# Mutating a nanobody against a Roadblock/LAMTOR2 domain protein

The target was a Roadblock/LAMTOR2 domain-containing protein, possibly just one domain of it, from an Acidobacteriota bacterium.

Target sequence: MPFQSLLDGLIRDVPGARAALLLDATGEVALESGAREERHRLVAAYHGIALGAAQRASARHGRGAVHEILTRYERGQVLLQALKDGYYLVLLLGPGANPALGRHRLGPARVRMNQEL

Starting nanobody: QVQLQESGGGTVQPGGSLKLSCSAAPEIISSLRIMGWFRQAPGQEREFVAGIRLRLGKAYYADSVKGRFTISRDNAMNAVYLQMNSVKAEDTAVYYCAAERSSSFRDFLRDGDYWGQGTQVTVSS

Modelled complex:
Amino acid sequence: MPFQSLLDGLIRDVPGARAALLLDATGEVALESGAREERHRLVAAYHGIALGAAQRASARHGRGAVHEILTRYERGQVLLQALKDGYYLVLLLGPGANPALGRHRLGPARVRMNQEL
Amino acid sequence: QVQLQESGGGTVQPGGSLKLSCSAAPEIISSLRIMGWFRQAPGQEREFVAGIRLRLGKAYYADSVKGRFTISRDNAMNAVYLQMNSVKAEDTAVYYCAAERSSSFRDFLRDGDYWGQGTQVTVSS
Repeated sequence: MPFQSLLDGLIRDVPGARAALLLDATGEVALESGAREERHRLVAAYHGIALGAAQRASARHGRGAVHEILTRYERGQVLLQALKDGYYLVLLLGPGANPALGRHRLGPARVRMNQEL
Repeated sequence: QVQLQESGGGTVQPGGSLKLSCSAAPEIISSLRIMGWFRQAPGQEREFVAGIRLRLGKAYYADSVKGRFTISRDNAMNAVYLQMNSVKAEDTAVYYCAAERSSSFRDFLRDGDYWGQGTQVTVSS
């Protein structure tokens, strides 16, 4: 299964998408599309730290697994969705992009990736 | 009890080519996520050479071998290969196959879960 094609599709099909990345549990980038700058990789890795903190907080309070983090900055947005085995997807969006459209396209990509990971 | 088995080592002249193979025992194949190669020359620390994320096909290389060596996997993901081209005297070492069960490349680099016995590669005139 061509994981690269799934990432490329997110960039093509989500208006305002700047980069899509697949990362392992330690924040190492496994695959990427559109991530031309080191800061894209750093932002994605730091969101893995945020995911870990959210997972620990949720476990402490019995809230279940964290599936998604959306961070909205003045100059952009980060949509993170957890995958199995500690992998996670990151979609970097422009400030005016609609994250609901990003979420809509991420769903099928997540299903395919979880089947193959 | 051999879980990783290397083959293909030997003597090669500078500028020549050699291909190493590593096969995984059937009972561990489904658990593996990363496989690759390390090497150790006499008096040196063991160093990373190349690795591949088995299910994604993403390959990684040490700077010293990039452009000369290629790692690949078979379609059944039970074996990896290291194609060594344009070999140099400094490539002389024992080459070890290693494998990792987690998806973490950092864990693999630190210490893989399984290690082969090693195969000698000697580059000499």

The target's site combined a hydrophobic patch (Phe3, Leu22, Ala30, Leu31, Tyr87 and the terminal Leu117) with acidic residues (Asp24, Glu28, Asp85 and Glu116), alongside Thr26 and Val29. Nanobody residues are numbered sequentially along the chain.

All structures and outcomes here were predicted by a model, with no experimental check. Each mutant was made from, and compared with, the best nanobody so far, called the reference.

Mutant 1. Changing arginine 55 to methionine in CDR2 was predicted to be harmful. The arginine had rested against the target's Leu117 and hydrogen-bonded to its backbone. Methionine is long but lacks arginine's charge and hydrogen-bond donors, which may explain why the mutant could not be placed reliably.

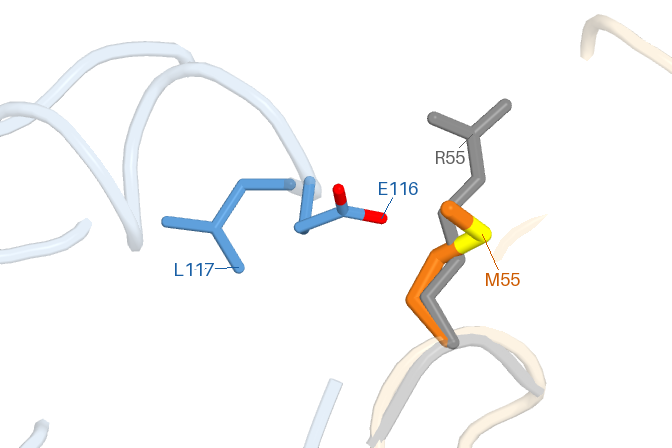
Arginine 55 to methionine, overlaid on the reference pose, with the old side chain gray, the new one orange and target Glu116 and Leu117 blue. The close-ups each come from a single predicted structure, whose polar contacts are dashed; the text counts only contacts that most of the models share.

Mutant 2. With serine 104 to alanine in CDR3, computed binding went up sharply. Both residues only grazed the target's Asp24 and Thr26, so contacts did not explain the gain. Perhaps a small nonpolar side chain suited the loop's shape. This mutant became the reference.

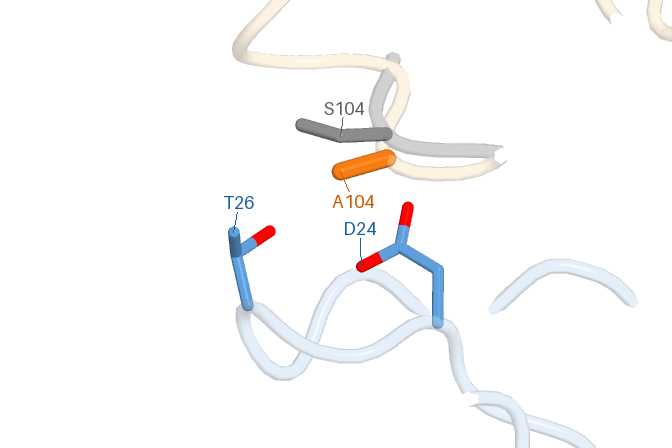
Serine 104 to alanine, beside target Asp24 and Thr26.

Mutant 3. Phenylalanine 105 to serine in CDR3 came out far behind in the prediction, with no dependable binding position. Phe105 had hydrogen-bonded to the target's Asp24 through its backbone, which serine could also do. The ring may therefore have mattered indirectly, by holding the loop in place.

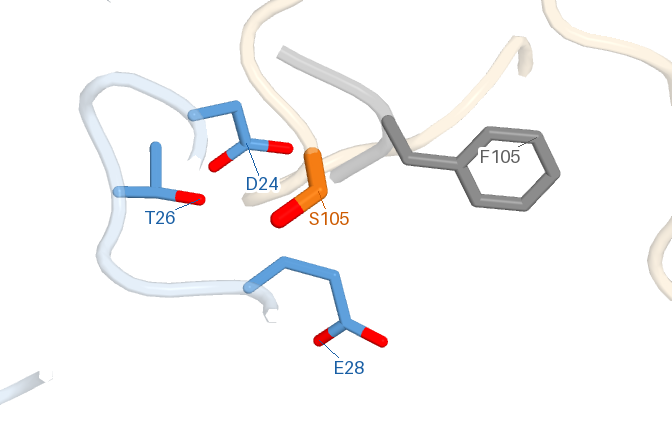
Phenylalanine 105 to serine, overlaid on the reference pose near target Asp24, Thr26 and Glu28.

Mutant 4. Tyrosine 60 to threonine in CDR2, together with phenylalanine 105 to tyrosine, greatly decreased predicted affinity. In this reference, Tyr60 only brushed the target's Glu28, Val29 and Ala30, while Phe105 bonded to Asp24. The mutant's placement was uncertain, and either the shortening at 60 or the added hydroxyl at 105 could have been responsible.

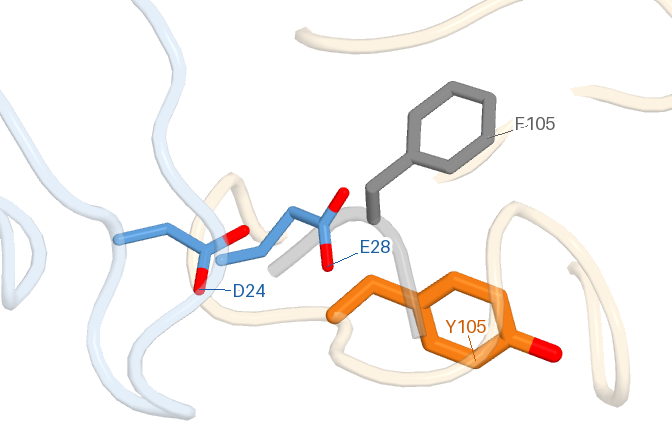
Phenylalanine 105 to tyrosine, overlaid on the reference pose near target Asp24 and Glu28.

Mutant 5. Combining arginine 33 to glutamate in CDR1 with arginine 106 to lysine in CDR3 was predicted to be very harmful. Arg33 had formed a salt bridge with the target's Asp85, and Arg106 had leaned on Thr26. No reliable complex emerged. Repulsion between glutamate and Asp85 was a plausible cause, though neither mutation was tested alone.

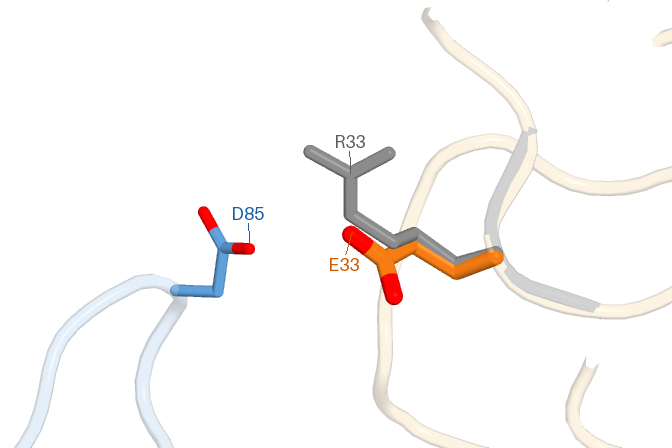
Arginine 33 to glutamate, overlaid on the reference pose near target Asp85.

Mutant 6. Serine 103 to tyrosine in CDR3 was far inferior by the score. The serine had hydrogen-bonded to the backbone of the target's Asp85 and nestled against Tyr87. The nanobody now bound differently, with the tyrosine against Ala30 and Tyr87 and that bond gone. The ring was probably too bulky for the original position.

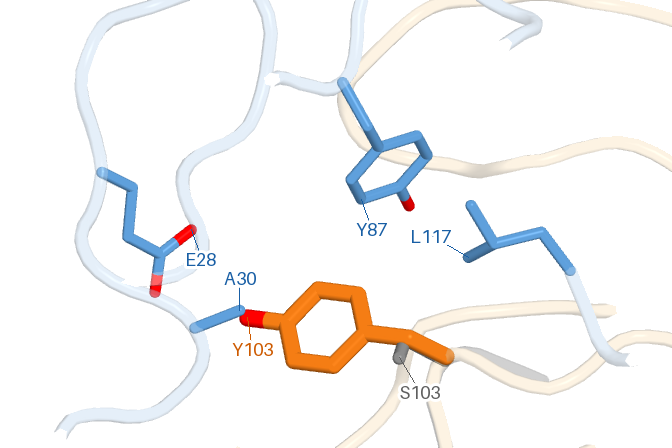
Serine 103 to tyrosine, with the old binder overlaid on the new pose, near target Glu28, Ala30, Tyr87 and Leu117.

Mutant 7. Computed binding went down steeply with phenylalanine 105 to lysine. A positive charge might seem suited to the acidic surroundings, but the reference's bond to target Asp24 came from the backbone, and this mutant found no convincing position. Like serine, lysine may have failed to support the loop.

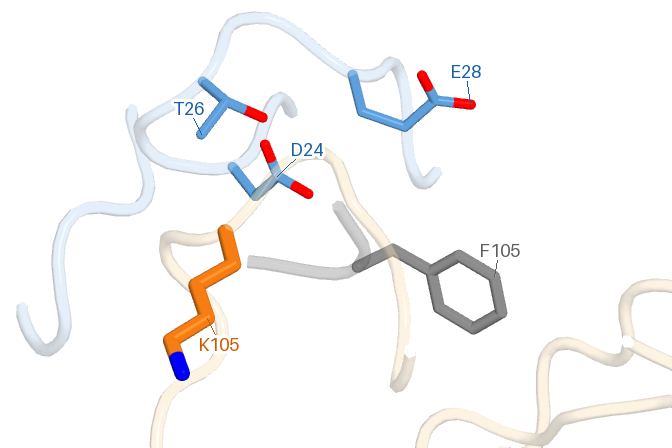
Phenylalanine 105 to lysine, overlaid on the reference pose near target Asp24, Thr26 and Glu28.

Mutant 8. Leucine 56 to tryptophan and lysine 58 to methionine, both in CDR2, came out far behind in the prediction. Leu56 had fitted against the target's Phe3, Leu22 and Tyr87, whereas Lys58 only skimmed Ala30. The mutant could not be positioned with confidence. Tryptophan may have overfilled the patch, although losing lysine's charge could also have mattered.

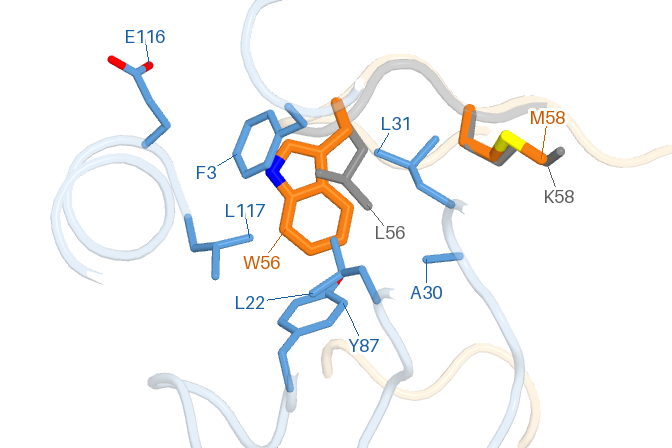
Leucine 56 to tryptophan and lysine 58 to methionine, overlaid on the reference pose near target Phe3, Leu22, Ala30 and Tyr87.

Mutant 9. Predicted affinity decreased greatly when arginine 55 to lysine was paired with serine 103 to isoleucine. The nanobody shifted, giving up the bonds from these positions to the backbones of target Leu117 and Asp85. Lys55 instead formed salt bridges with Asp24 and Glu28 and a hydrogen bond to Thr26, while Ile103 met Phe3, Leu22, Ala30 and Leu117. These attractive-looking contacts did not compensate.

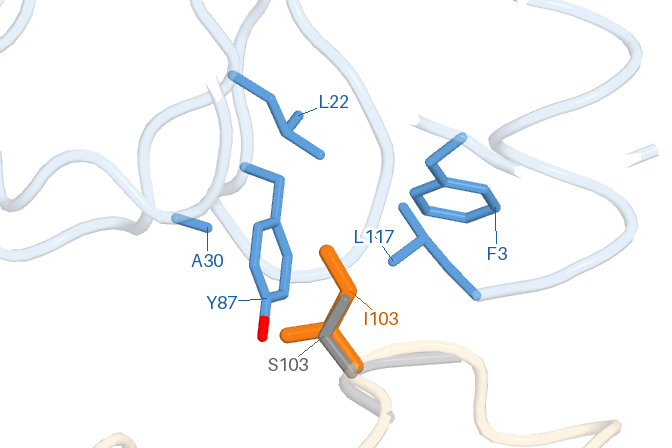
Serine 103 to isoleucine, with the old binder overlaid on the new pose, near target Phe3, Leu22, Ala30, Tyr87 and Leu117.

Mutant 10. Arginine 53 to lysine in CDR2 was predicted to be severely harmful. In the reference, the arginine lay against the target's Asp24 and Ala30, formed a salt bridge with Asp24 and hydrogen-bonded to Tyr87. Lysine kept the charge but gave no trustworthy complex, suggesting that arginine's broad, flat guanidinium group was needed to engage these partners together.

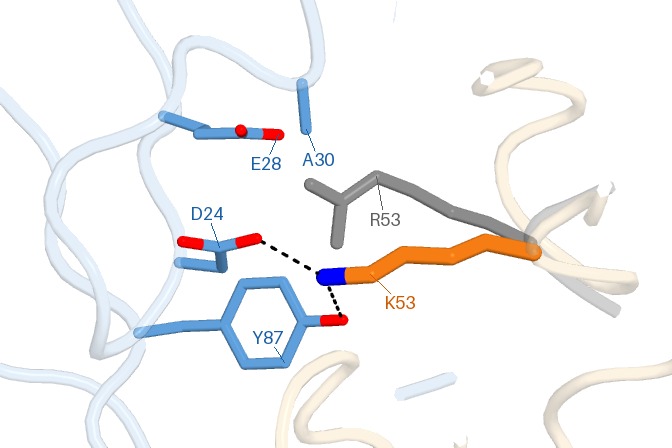
Arginine 53 to lysine, beside target Asp24, Glu28, Ala30 and Tyr87.

Mutant 11. With leucine 56 to isoleucine and glycine 57 to alanine in CDR2, predicted affinity increased. Ile56 kept the contacts with target Phe3 and Tyr87 and exchanged Leu22 for Leu31 and Leu117. Neither residue at 57 touched the target consistently. Isoleucine's branching may have fitted the patch better, or alanine may have stiffened the loop. Both mutations joined Ala104 in the new reference.

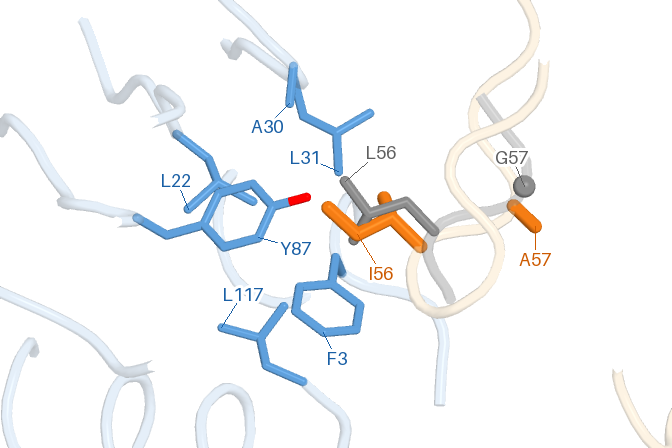
Leucine 56 to isoleucine and glycine 57 to alanine, near target Phe3, Leu22, Leu31, Tyr87 and Leu117.

Mutant 12. Arginine 53 to isoleucine plus tyrosine 60 to phenylalanine was far inferior by the score. Isoleucine could not reproduce the polar bonds to target Asp24 and Tyr87. Phenylalanine lacked the hydroxyl that presumably made this reference's hydrogen bond from Tyr60 to the Val29 backbone. Either loss could explain why the placement became unreliable.

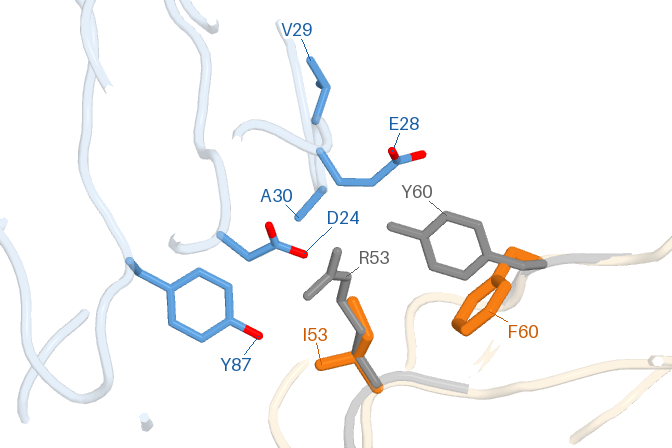
Arginine 53 to isoleucine and tyrosine 60 to phenylalanine, overlaid on the reference pose near target Asp24, Val29, Ala30 and Tyr87.

Mutant 13. Arginine 53 to tyrosine with arginine 106 to glutamate sent computed binding far down and left the binding position unresolved. Tyrosine could not form the salt bridge to target Asp24. Arg106 had only lightly touched Thr26 and Glu28, but an acid there may have been repelled.

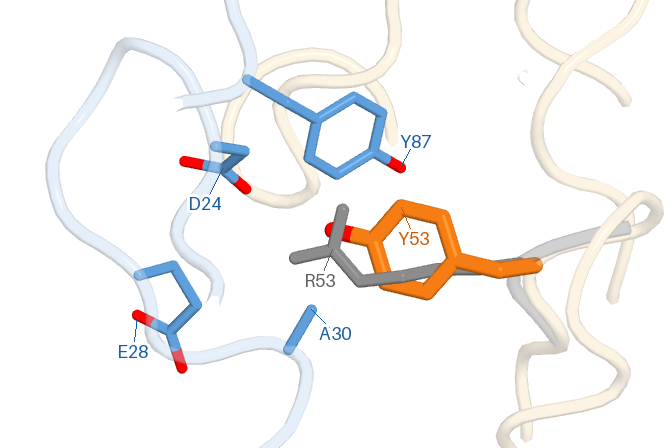
Arginine 53 to tyrosine, overlaid on the reference pose near target Asp24, Glu28, Ala30 and Tyr87.

Mutant 14. Alanine 104 to histidine came out well behind in the prediction, by a large margin. Alanine had made only glancing contact with target Asp24 and Thr26, yet histidine yielded no dependable complex. There may have been too little room for a ring.

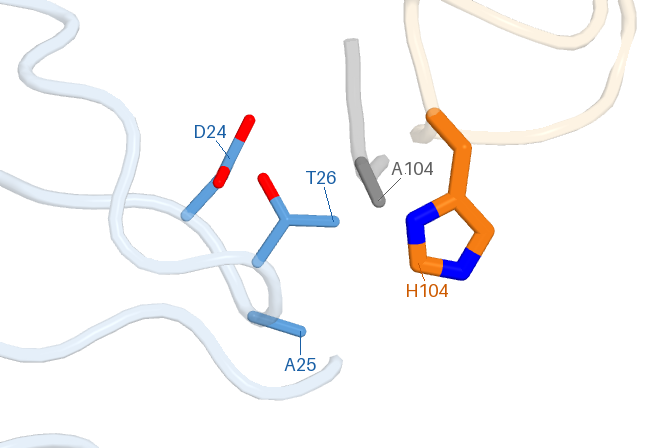
Alanine 104 to histidine, beside target Asp24, Ala25 and Thr26.

Mutant 15. Tyrosine 60 to arginine and arginine 106 to proline were together predicted to be very harmful, and the mutant's position was uncertain. Replacing Tyr60 may have broken its bond to the target's Val29 backbone. Arg106 had little contact to lose, but proline could have distorted CDR3.

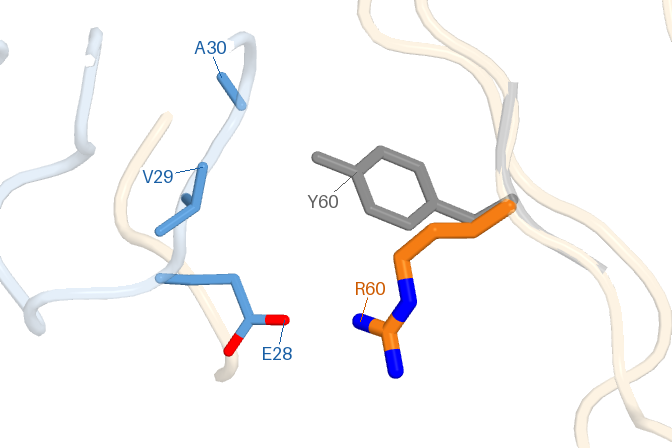
Tyrosine 60 to arginine, overlaid on the reference pose near target Glu28, Val29 and Ala30.

Mutant 16. Under arginine 53 to tyrosine and arginine 55 to lysine, predicted affinity decreased sharply. Tyr53 lay against target Asp24, Ala30 and Tyr87 and hydrogen-bonded to Asp24, but the salt bridge and the bond to Tyr87 were gone. Lys55 touched Leu117 without bonding to its backbone. Ile56 traded Leu117 for Leu22, Tyr60 bonded to the Ala30 backbone, and Ala104 pressed against Thr26. These gains apparently could not replace the arginines' polar bonds.

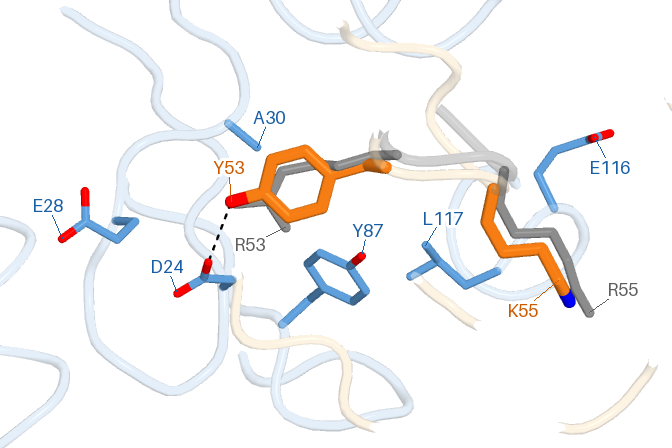
Arginine 53 to tyrosine and arginine 55 to lysine, near target Asp24, Ala30, Tyr87 and Leu117.

Mutant 17. Tyrosine 60 to lysine with alanine 104 to glycine was greatly inferior by the score and could not be placed reliably. Lysine may not have maintained the bond to the target's Val29 backbone. Glycine removed a methyl group that had just grazed Asp24 and Thr26, possibly loosening CDR3.

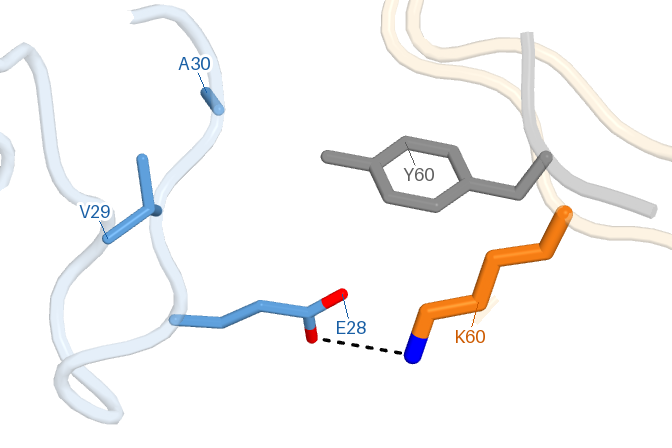
Tyrosine 60 to lysine, beside target Glu28, Val29 and Ala30.

The best design was mutant 11, carrying Ile56, Ala57 and Ala104. Its predicted binding was far better than the starting nanobody's, and its interface was modelled with moderate confidence.

Final nanobody: QVQLQESGGGTVQPGGSLKLSCSAAPEIISSLRIMGWFRQAPGQEREFVAGIRLRIAKAYYADSVKGRFTISRDNAMNAVYLQMNSVKAEDTAVYYCAAERSSAFRDFLRDGDYWGQGTQVTVSS

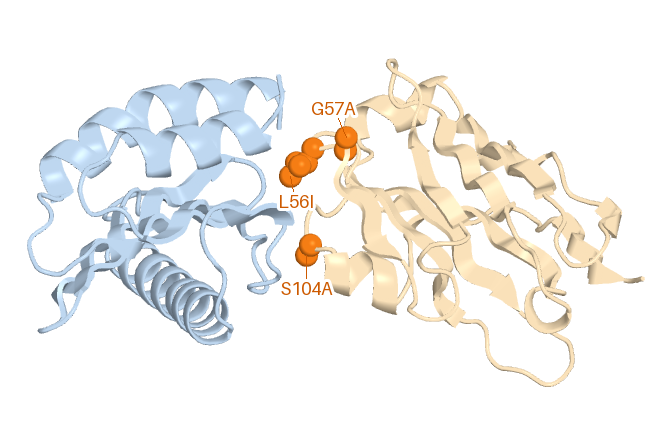
The final complex, with the target pale blue, the nanobody pale orange and side chains that differ from the start as orange spheres.

For this target, the predictions favored arginines at nanobody positions 33, 53 and 55, facing the target's Asp85, Asp24 and Leu117 backbone, respectively. They favored a medium-sized aliphatic residue at 56 on the hydrophobic patch, best as isoleucine accompanied by Ala57. Tyr60 reached the target's Val29 backbone, although it, like Arg33, was only ever changed alongside another residue. In CDR3, the preference was for a small polar serine at 103 against the target's Asp85 backbone and Tyr87, alanine at 104, and phenylalanine at 105, whose backbone bonded to Asp24. The predictions argued against bulk at 103 or 104, against lysine as a stand-in for Arg53 and against losing the ring at 105. Less certainly, they also disfavored tryptophan at 56 and acids facing the target's acidic loops.